The binder covers a surface of large ribosomal subunit protein bL21 formed by several strands and an adjoining loop, where hydrophobic side chains lie beside lysines and other polar residues.

Target sequence: MFAVIKAGGKQYKVDRNSIIKVEKIDGELGSKIQFDQILMIGEYSKPSFIGTPIVKGAVVTAEITNQLKDNKIIVFKKKRRKNYRRKAGHRQELTELKILDITKQ

Starting nanobody (VHH): EVQLVESGGGLVQPGGSLTLSCAASGSTSNIFFTAWYRQAPGKKRELVAGIFSDGSTNYMDSVKGRFTISRDNAKNSVYLQMNSLRAEDTAVYYCAAMVFGEYDPFEVTLYWGQGTLVTVSS

A model of the two together, with the target as the first chain:
Amino acid sequence: MFAVIKAGGKQYKVDRNSIIKVEKIDGELGSKIQFDQILMIGEYSKPSFIGTPIVKGAVVTAEITNQLKDNKIIVFKKKRRKNYRRKAGHRQELTELKILDITKQ
Amino acid sequence: EVQLVESGGGLVQPGGSLTLSCAASGSTSNIFFTAWYRQAPGKKRELVAGIFSDGSTNYMDSVKGRFTISRDNAKNSVYLQMNSLRAEDTAVYYCAAMVFGEYDPFEVTLYWGQGTLVTVSS
Repeated sequence: MFAVIKAGGKQYKVDRNSIIKVEKIDGELGSKIQFDQILMIGEYSKPSFIGTPIVKGAVVTAEITNQLKDNKIIVFKKKRRKNYRRKAGHRQELTELKILDITKQ
Repeated sequence: EVQLVESGGGLVQPGGSLTLSCAASGSTSNIFFTAWYRQAPGKKRELVAGIFSDGSTNYMDSVKGRFTISRDNAKNSVYLQMNSLRAEDTAVYYCAAMVFGEYDPFEVTLYWGQGTLVTVSS
């Protein structure tokens, strides 16, 4: 079962156990959150429910697994320098989520 | 990155037929779902038919057996064949596409065309 969710101004196609990074959501690691802006739910690439624009009664539950500042830490790998440093003041804050469940009433 | 252009709308008598086309351009290889929506005056936009990249299709109940969605990958185009048209099918028809992000495989972008008017009237 997959869902297309709207989170932080962007949309994501996810299934159970997907790990995604979205715009910061306040919360401690291990906190559970719910998304109710669901555009589509389907199974095996076939849609079961498609929103107009939102699928009514659909909820995606996720767990906060990390709070990140500047996913450009990946940039250290691209620069290949151990002393590369991020410039202050313009880092994007991100929240890493694990998708726990997709439900439709 | 993806542009959608609808065409084929017009005035048709009840019982008549029309073919709508949706031409996609730009970064079209990442489209995983293309659909036709419609919006009648004073009503909410509703899904009419959709087609996935694997060829599987979905239709709203009121159009099953009358409308057929199809795709021509060579032309990057999706078509809606509308037969046995009724006054209730009168609406602006919109093409929409869901497209995977180039760098983040979980990210999806939803694109809309400008719409094409279909009028079913005597």

The structures here are models, so read every effect on binding as predicted rather than measured. Numbering is sequential along each chain, not by an antibody scheme. Edits always refer to the binder, and each variant is built on and compared with the incumbent, the best design so far.

## Variant 1

What happens when F33G in CDR1 joins V99A, G101S and F106H in CDR3?

The set is computed to be strongly unfavorable. In the incumbent, F33 rests on target M40 and I50, while F106 lies against target I20 and pairs its backbone with that of target K13. V99 and G101 have no lasting contacts. The variant cannot be placed reliably, so lost packing or altered loop flexibility are only possible explanations.

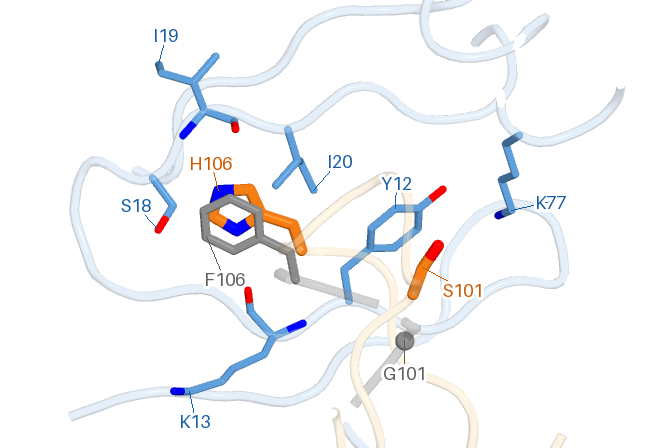
F106H and G101S with target Y12, K13, I20 and K77; old side chains are gray, new ones orange and target residues blue. The close-ups each come from a single predicted structure, whose polar contacts are dashed; the text goes by what most predictions agree on, which may be fewer bonds.

## Variant 2

How does the binder fare with F32M in CDR1 and F106S?

This pair is also computed to be strongly unfavorable. It removes the rings that meet target K13 and I20, respectively, and no dependable binding geometry emerges. Serine offers an isoleucine little nonpolar surface, but either edit could be responsible.

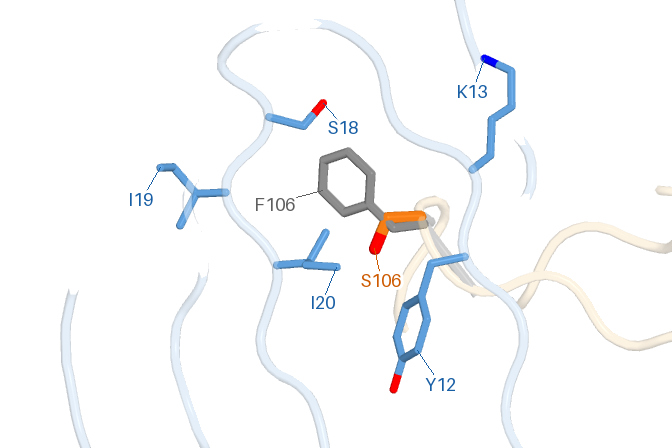
F106S with target Y12, K13 and I20.

## Variant 3

What is the effect of F33A with F106H?

It is computed to be probably unfavorable. H106 preserves both the backbone bond to target K13 and the packing on target I20, whereas A33 no longer reaches target M40 or I50. That loss may outweigh new contacts elsewhere, including framework Y37 against target I50.

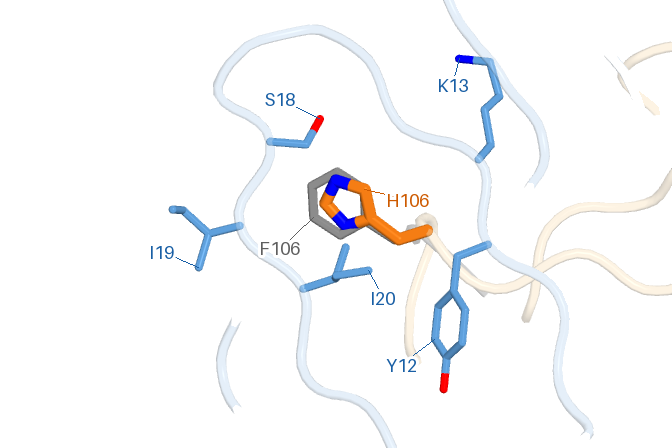
F106H with target Y12, K13 and I20.

## Variant 4

What comes of pairing F33Y with N58M in CDR2?

The result is computed to be unfavorable. F33 originally touches target M40 and I50, and N58 touches target P47 and I50. The edits add a hydroxyl to the ring and exchange an amide for a longer, nonpolar chain. Without a trustworthy pose, the cause stays unresolved.

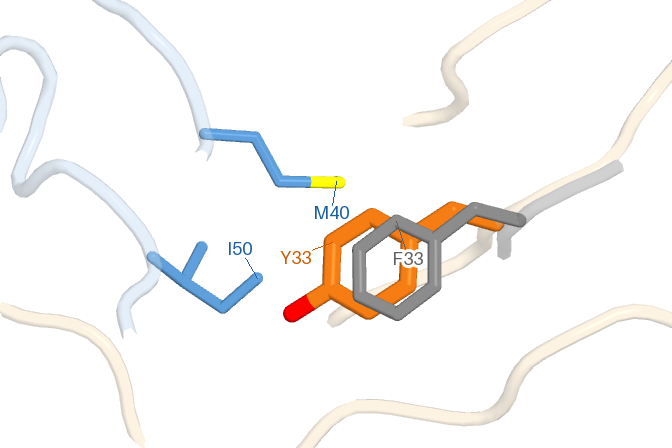
F33Y with target M40 and I50.

## Variant 5

How do F32Q and the CDR3 edit F100N affect the design?

Together they are computed to be about neutral, and the starting design remains the incumbent. Both phenylalanines lean on target K13, while neither polar replacement finds a steady partner. The binder shifts, losing packing on target I50 but adding contacts with target F49, P53 and K56, which may compensate.

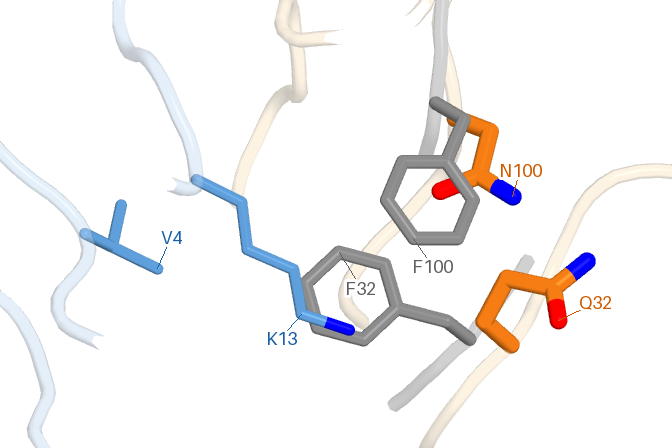
F32Q and F100N with target V4 and K13.

## Variant 6

What follows from S56D in CDR2 plus F106L, E107Q and T109L in CDR3?

The combination is computed to be unfavorable. The binder adopts a different pose: position 56 leaves target K46 for a salt bridge with target K13, and position 106 leaves target K13 and I20 for target K6 and Q37. Positions 107 and 109 lose their faint contacts. The new charge pair apparently cannot make up for the original CDR3 arrangement.

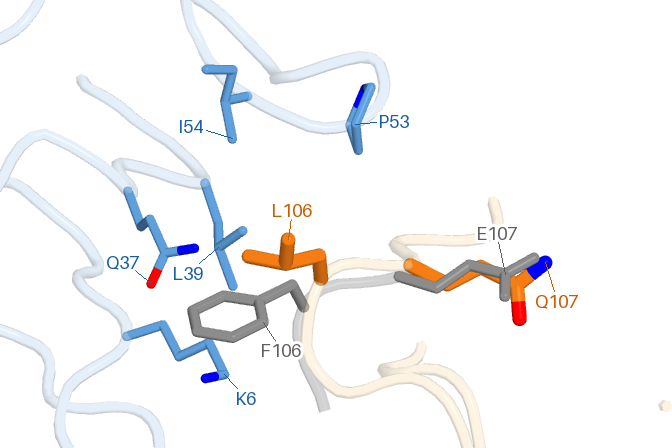
F106L and E107Q with target K6, Q37 and L39, the old binder overlaid on the new pose.

## Variant 7

Where does F52L in CDR2 lead, alongside M98L, E107K and T109D in CDR3?

This variant is computed to be unfavorable. L52 keeps the old ring's contacts with target F2, M40 and P47 but loses target S45. L98 only grazes target V4 and M40, where methionine packed. K107 moves against target K10 and Y12, while position 109 still just brushes target Q11. Looser packing at 98 and neighboring positive charges are both plausible costs.

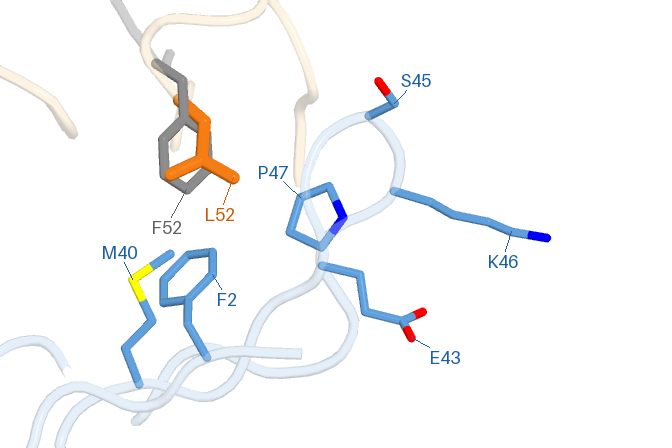
F52L with target F2, M40, S45 and P47.

## Variant 8

What happens when M98W accompanies F106H?

The pair is computed to be favorable, and both edits enter the incumbent. W98 retains methionine's contacts with target V4 and M40 and extends to target L39, suggesting that a broad ring suits this hydrophobic patch. H106 keeps the packing on target I20 and the backbone pairing with target K13, and adds another hydrogen bond to that backbone. Neither edit is tested alone.

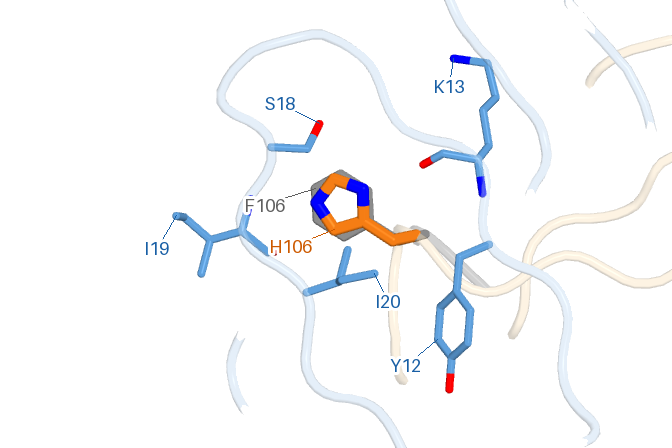
F106H beside target Y12, K13 and I20.

## Variant 9

How does the new incumbent respond to F32H and S56M?

These edits are computed to be unfavorable. Position 32 moves from target K13 to target S45, and M56 settles on target K46, whereas serine skimmed target Y44 and S45. As the binder shifts, F33 loses target M40 and F52 loses target F2, so disturbed hydrophobic packing may be the cost.

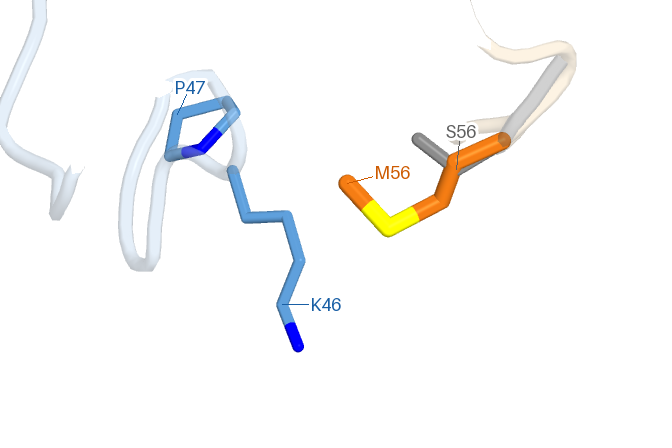
S56M with target K46 and P47, the old binder overlaid on the new pose.

## Variant 10

What do F32Y and E107T do together?

Their effect is computed to be unfavorable. Y32 leaves target K13 for target F2, M40 and S48, hydrogen-bonding to the serine, while T107 loses glutamate's contact with target K10. In the shifted pose, V108 also loses its backbone bond to target Q11. A local gain seems to come at the expense of strand pairing.

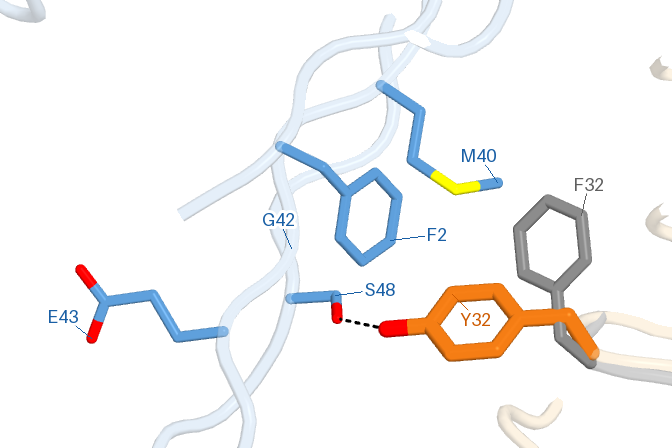
F32Y with target F2, M40 and S48, the old binder overlaid on the new pose.

## Variant 11

How does the combination of F33Y, F52E, N58L and E107L compare?

It is computed to be roughly neutral and is not kept. Y33 adds target P47 and I50 to its contact with target M40, and L107 adds target Y12 alongside target K10. E52 exchanges target F2 and Y44 for target P47. L58 gives up that proline and a bond to the target K46 backbone, meeting target I50 instead. Gains and losses may simply cancel.

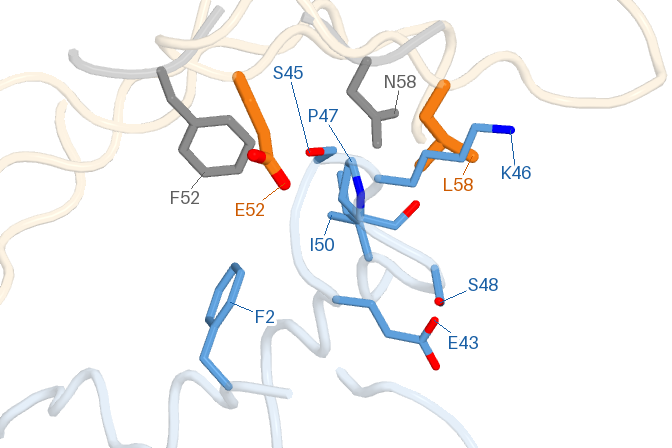
F52E and N58L with target F2, K46, P47 and I50.

## Variant 12

What results from H106N with E107Y?

The change is computed to be unfavorable. N106 reproduces histidine's hydrogen bonds to target K13 and its contact with target I20, while Y107 keeps target K10 and adds target Y12. A ring is lost at one position and a negative charge at the other, but the contacts do not explain the decline.

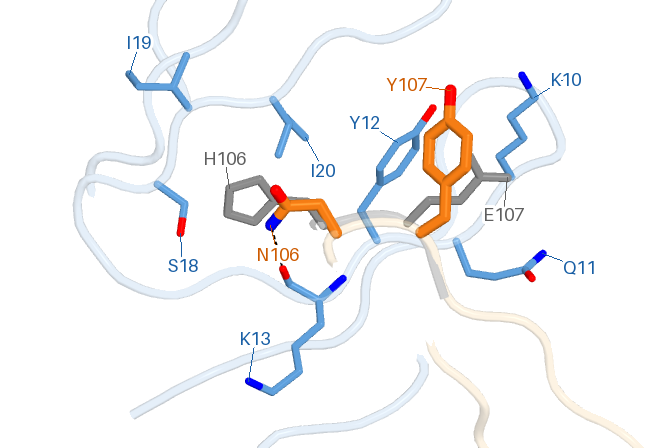
H106N and E107Y with target K10, Y12, K13 and I20.

## Variant 13

What if two phenylalanines become leucines, through F52L and F100L?

The exchange is computed to be favorable, and both edits are carried forward. F52 lay against target F2 and Y44, whereas L52 only brushes target F2 and S48. L100 still meets target K13. Elsewhere, F32 gains target V4, V108 regains target K13, and E107 forms a salt bridge with target K10. Smaller hydrophobic side chains may let the rest of the interface settle.

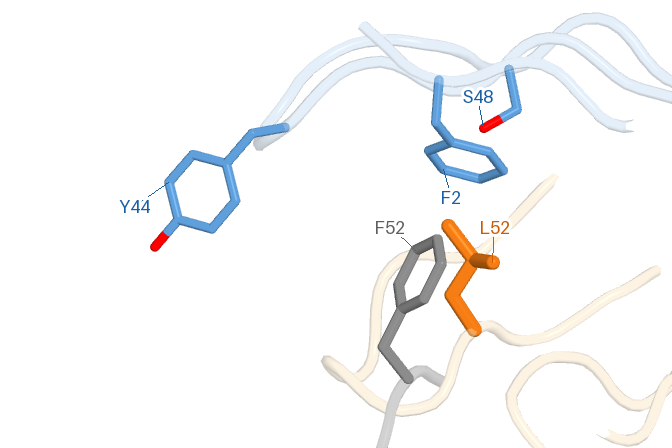
F52L with target F2, Y44 and S48.

## Variant 14

How do the CDR2 edits D54S and S56G fare?

They are computed to be essentially neutral, so the incumbent stands. D54 only skims target Y44, S56 has no regular partner, and neither replacement makes a lasting contact, consistent with peripheral positions. L52 gains packing on target F2, while W98 loses target V4 and L39.

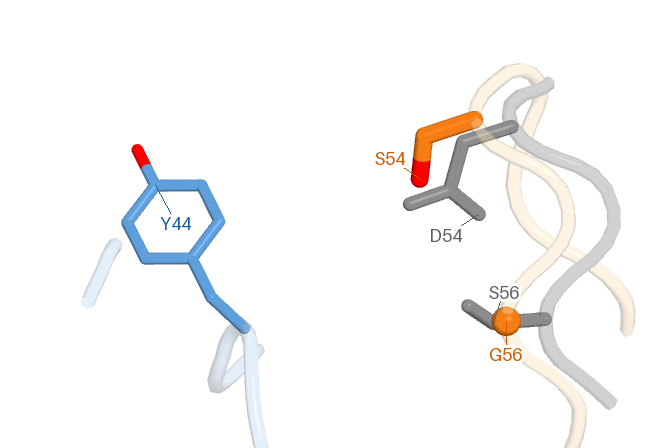
D54S and S56G with target Y44.

## Variant 15

What happens when S56G is paired with F33A?

This pairing is likewise computed to be about neutral and is not retained. A33 loses the ring's contact with target I50 but still touches target M40, and G56 grazes target K46 and S48. Framework Y37 gains a hydrogen bond to the target G51 backbone, perhaps offsetting the lost packing.

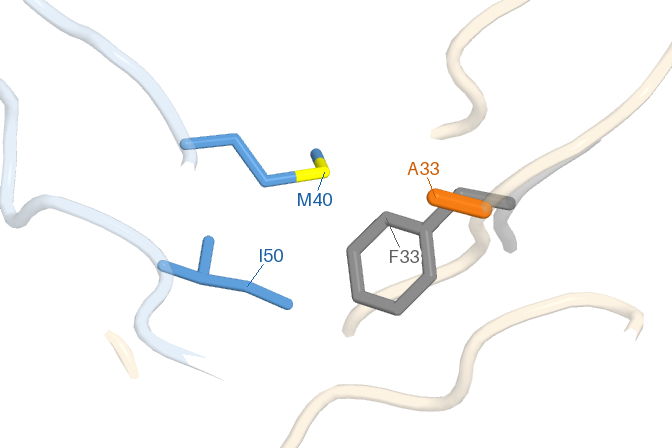
F33A with target M40 and I50.

## Variant 16

What comes of combining F33A, D54S and S56G with L110D in CDR3?

The set is computed to be slightly favorable and becomes the incumbent. D110 hydrogen-bonds to target Q11, where leucine had no steady contact. A33 keeps target M40 but not target I50, S54 rests on target Y44, and G56 brushes target S48. W98 again loses target V4 and L39. Since the other edits were neutral in pairs, the D110 bond is a plausible contributor, though no variant isolates it.

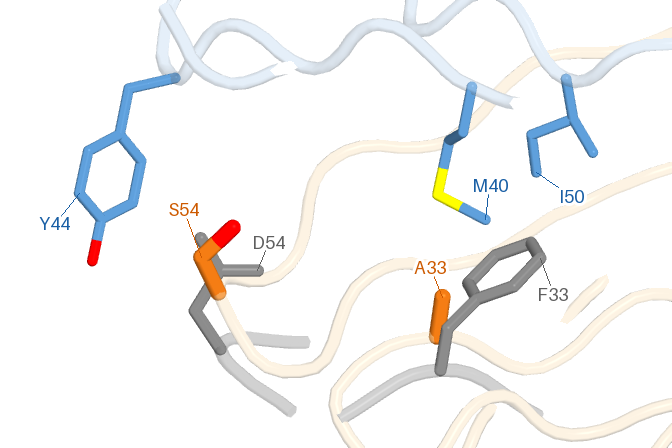
F33A and D54S with target M40, Y44 and I50.

## What this target wants

Variant 16 is the best design overall, computed to be far more favorable than the start. It carries F33A, F52L, D54S, S56G, M98W, F100L, F106H and L110D, and its interface is modeled with confidence.

Final sequence: EVQLVESGGGLVQPGGSLTLSCAASGSTSNIFATAWYRQAPGKKRELVAGILSSGGTNYMDSVKGRFTISRDNAKNSVYLQMNSLRAEDTAVYYCAAWVLGEYDPHEVTDYWGQGTLVTVSS

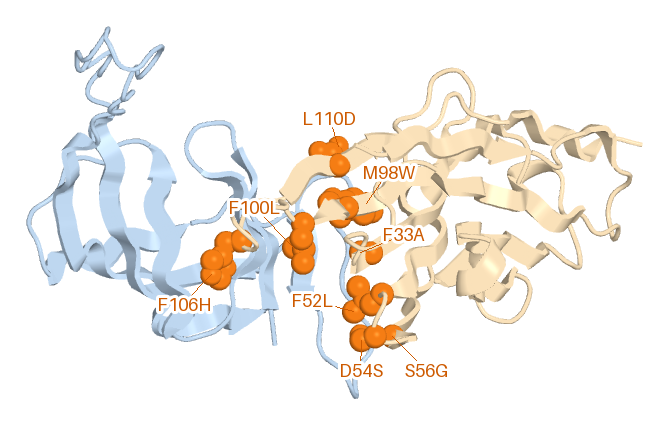
The final complex, with the target pale blue, the binder pale orange and side chains that differ from the start as orange spheres.

The predictions favor a CDR3 that pairs with a target strand, joining the backbones of binder H106 and V108 to target K13 and Q11. Histidine at 106 offers both a ring for target I20 and extra hydrogen bonding. Acidic side chains at binder 107 and 110 complement target K10 and Q11.

They also favor hydrophobic cover over target F2, V4 and M40, supplied by binder F32, L52 and W98, with L100 against target K13. Small side chains suffice at binder 33, 54 and 56 in this setting.

Edits that disrupt the strand pairing are best avoided. Caution also applies to replacing binder F32 or E107, or to putting serine, leucine or asparagine at 106: no such variant is computed to be favorable, although each includes other edits that may share the blame.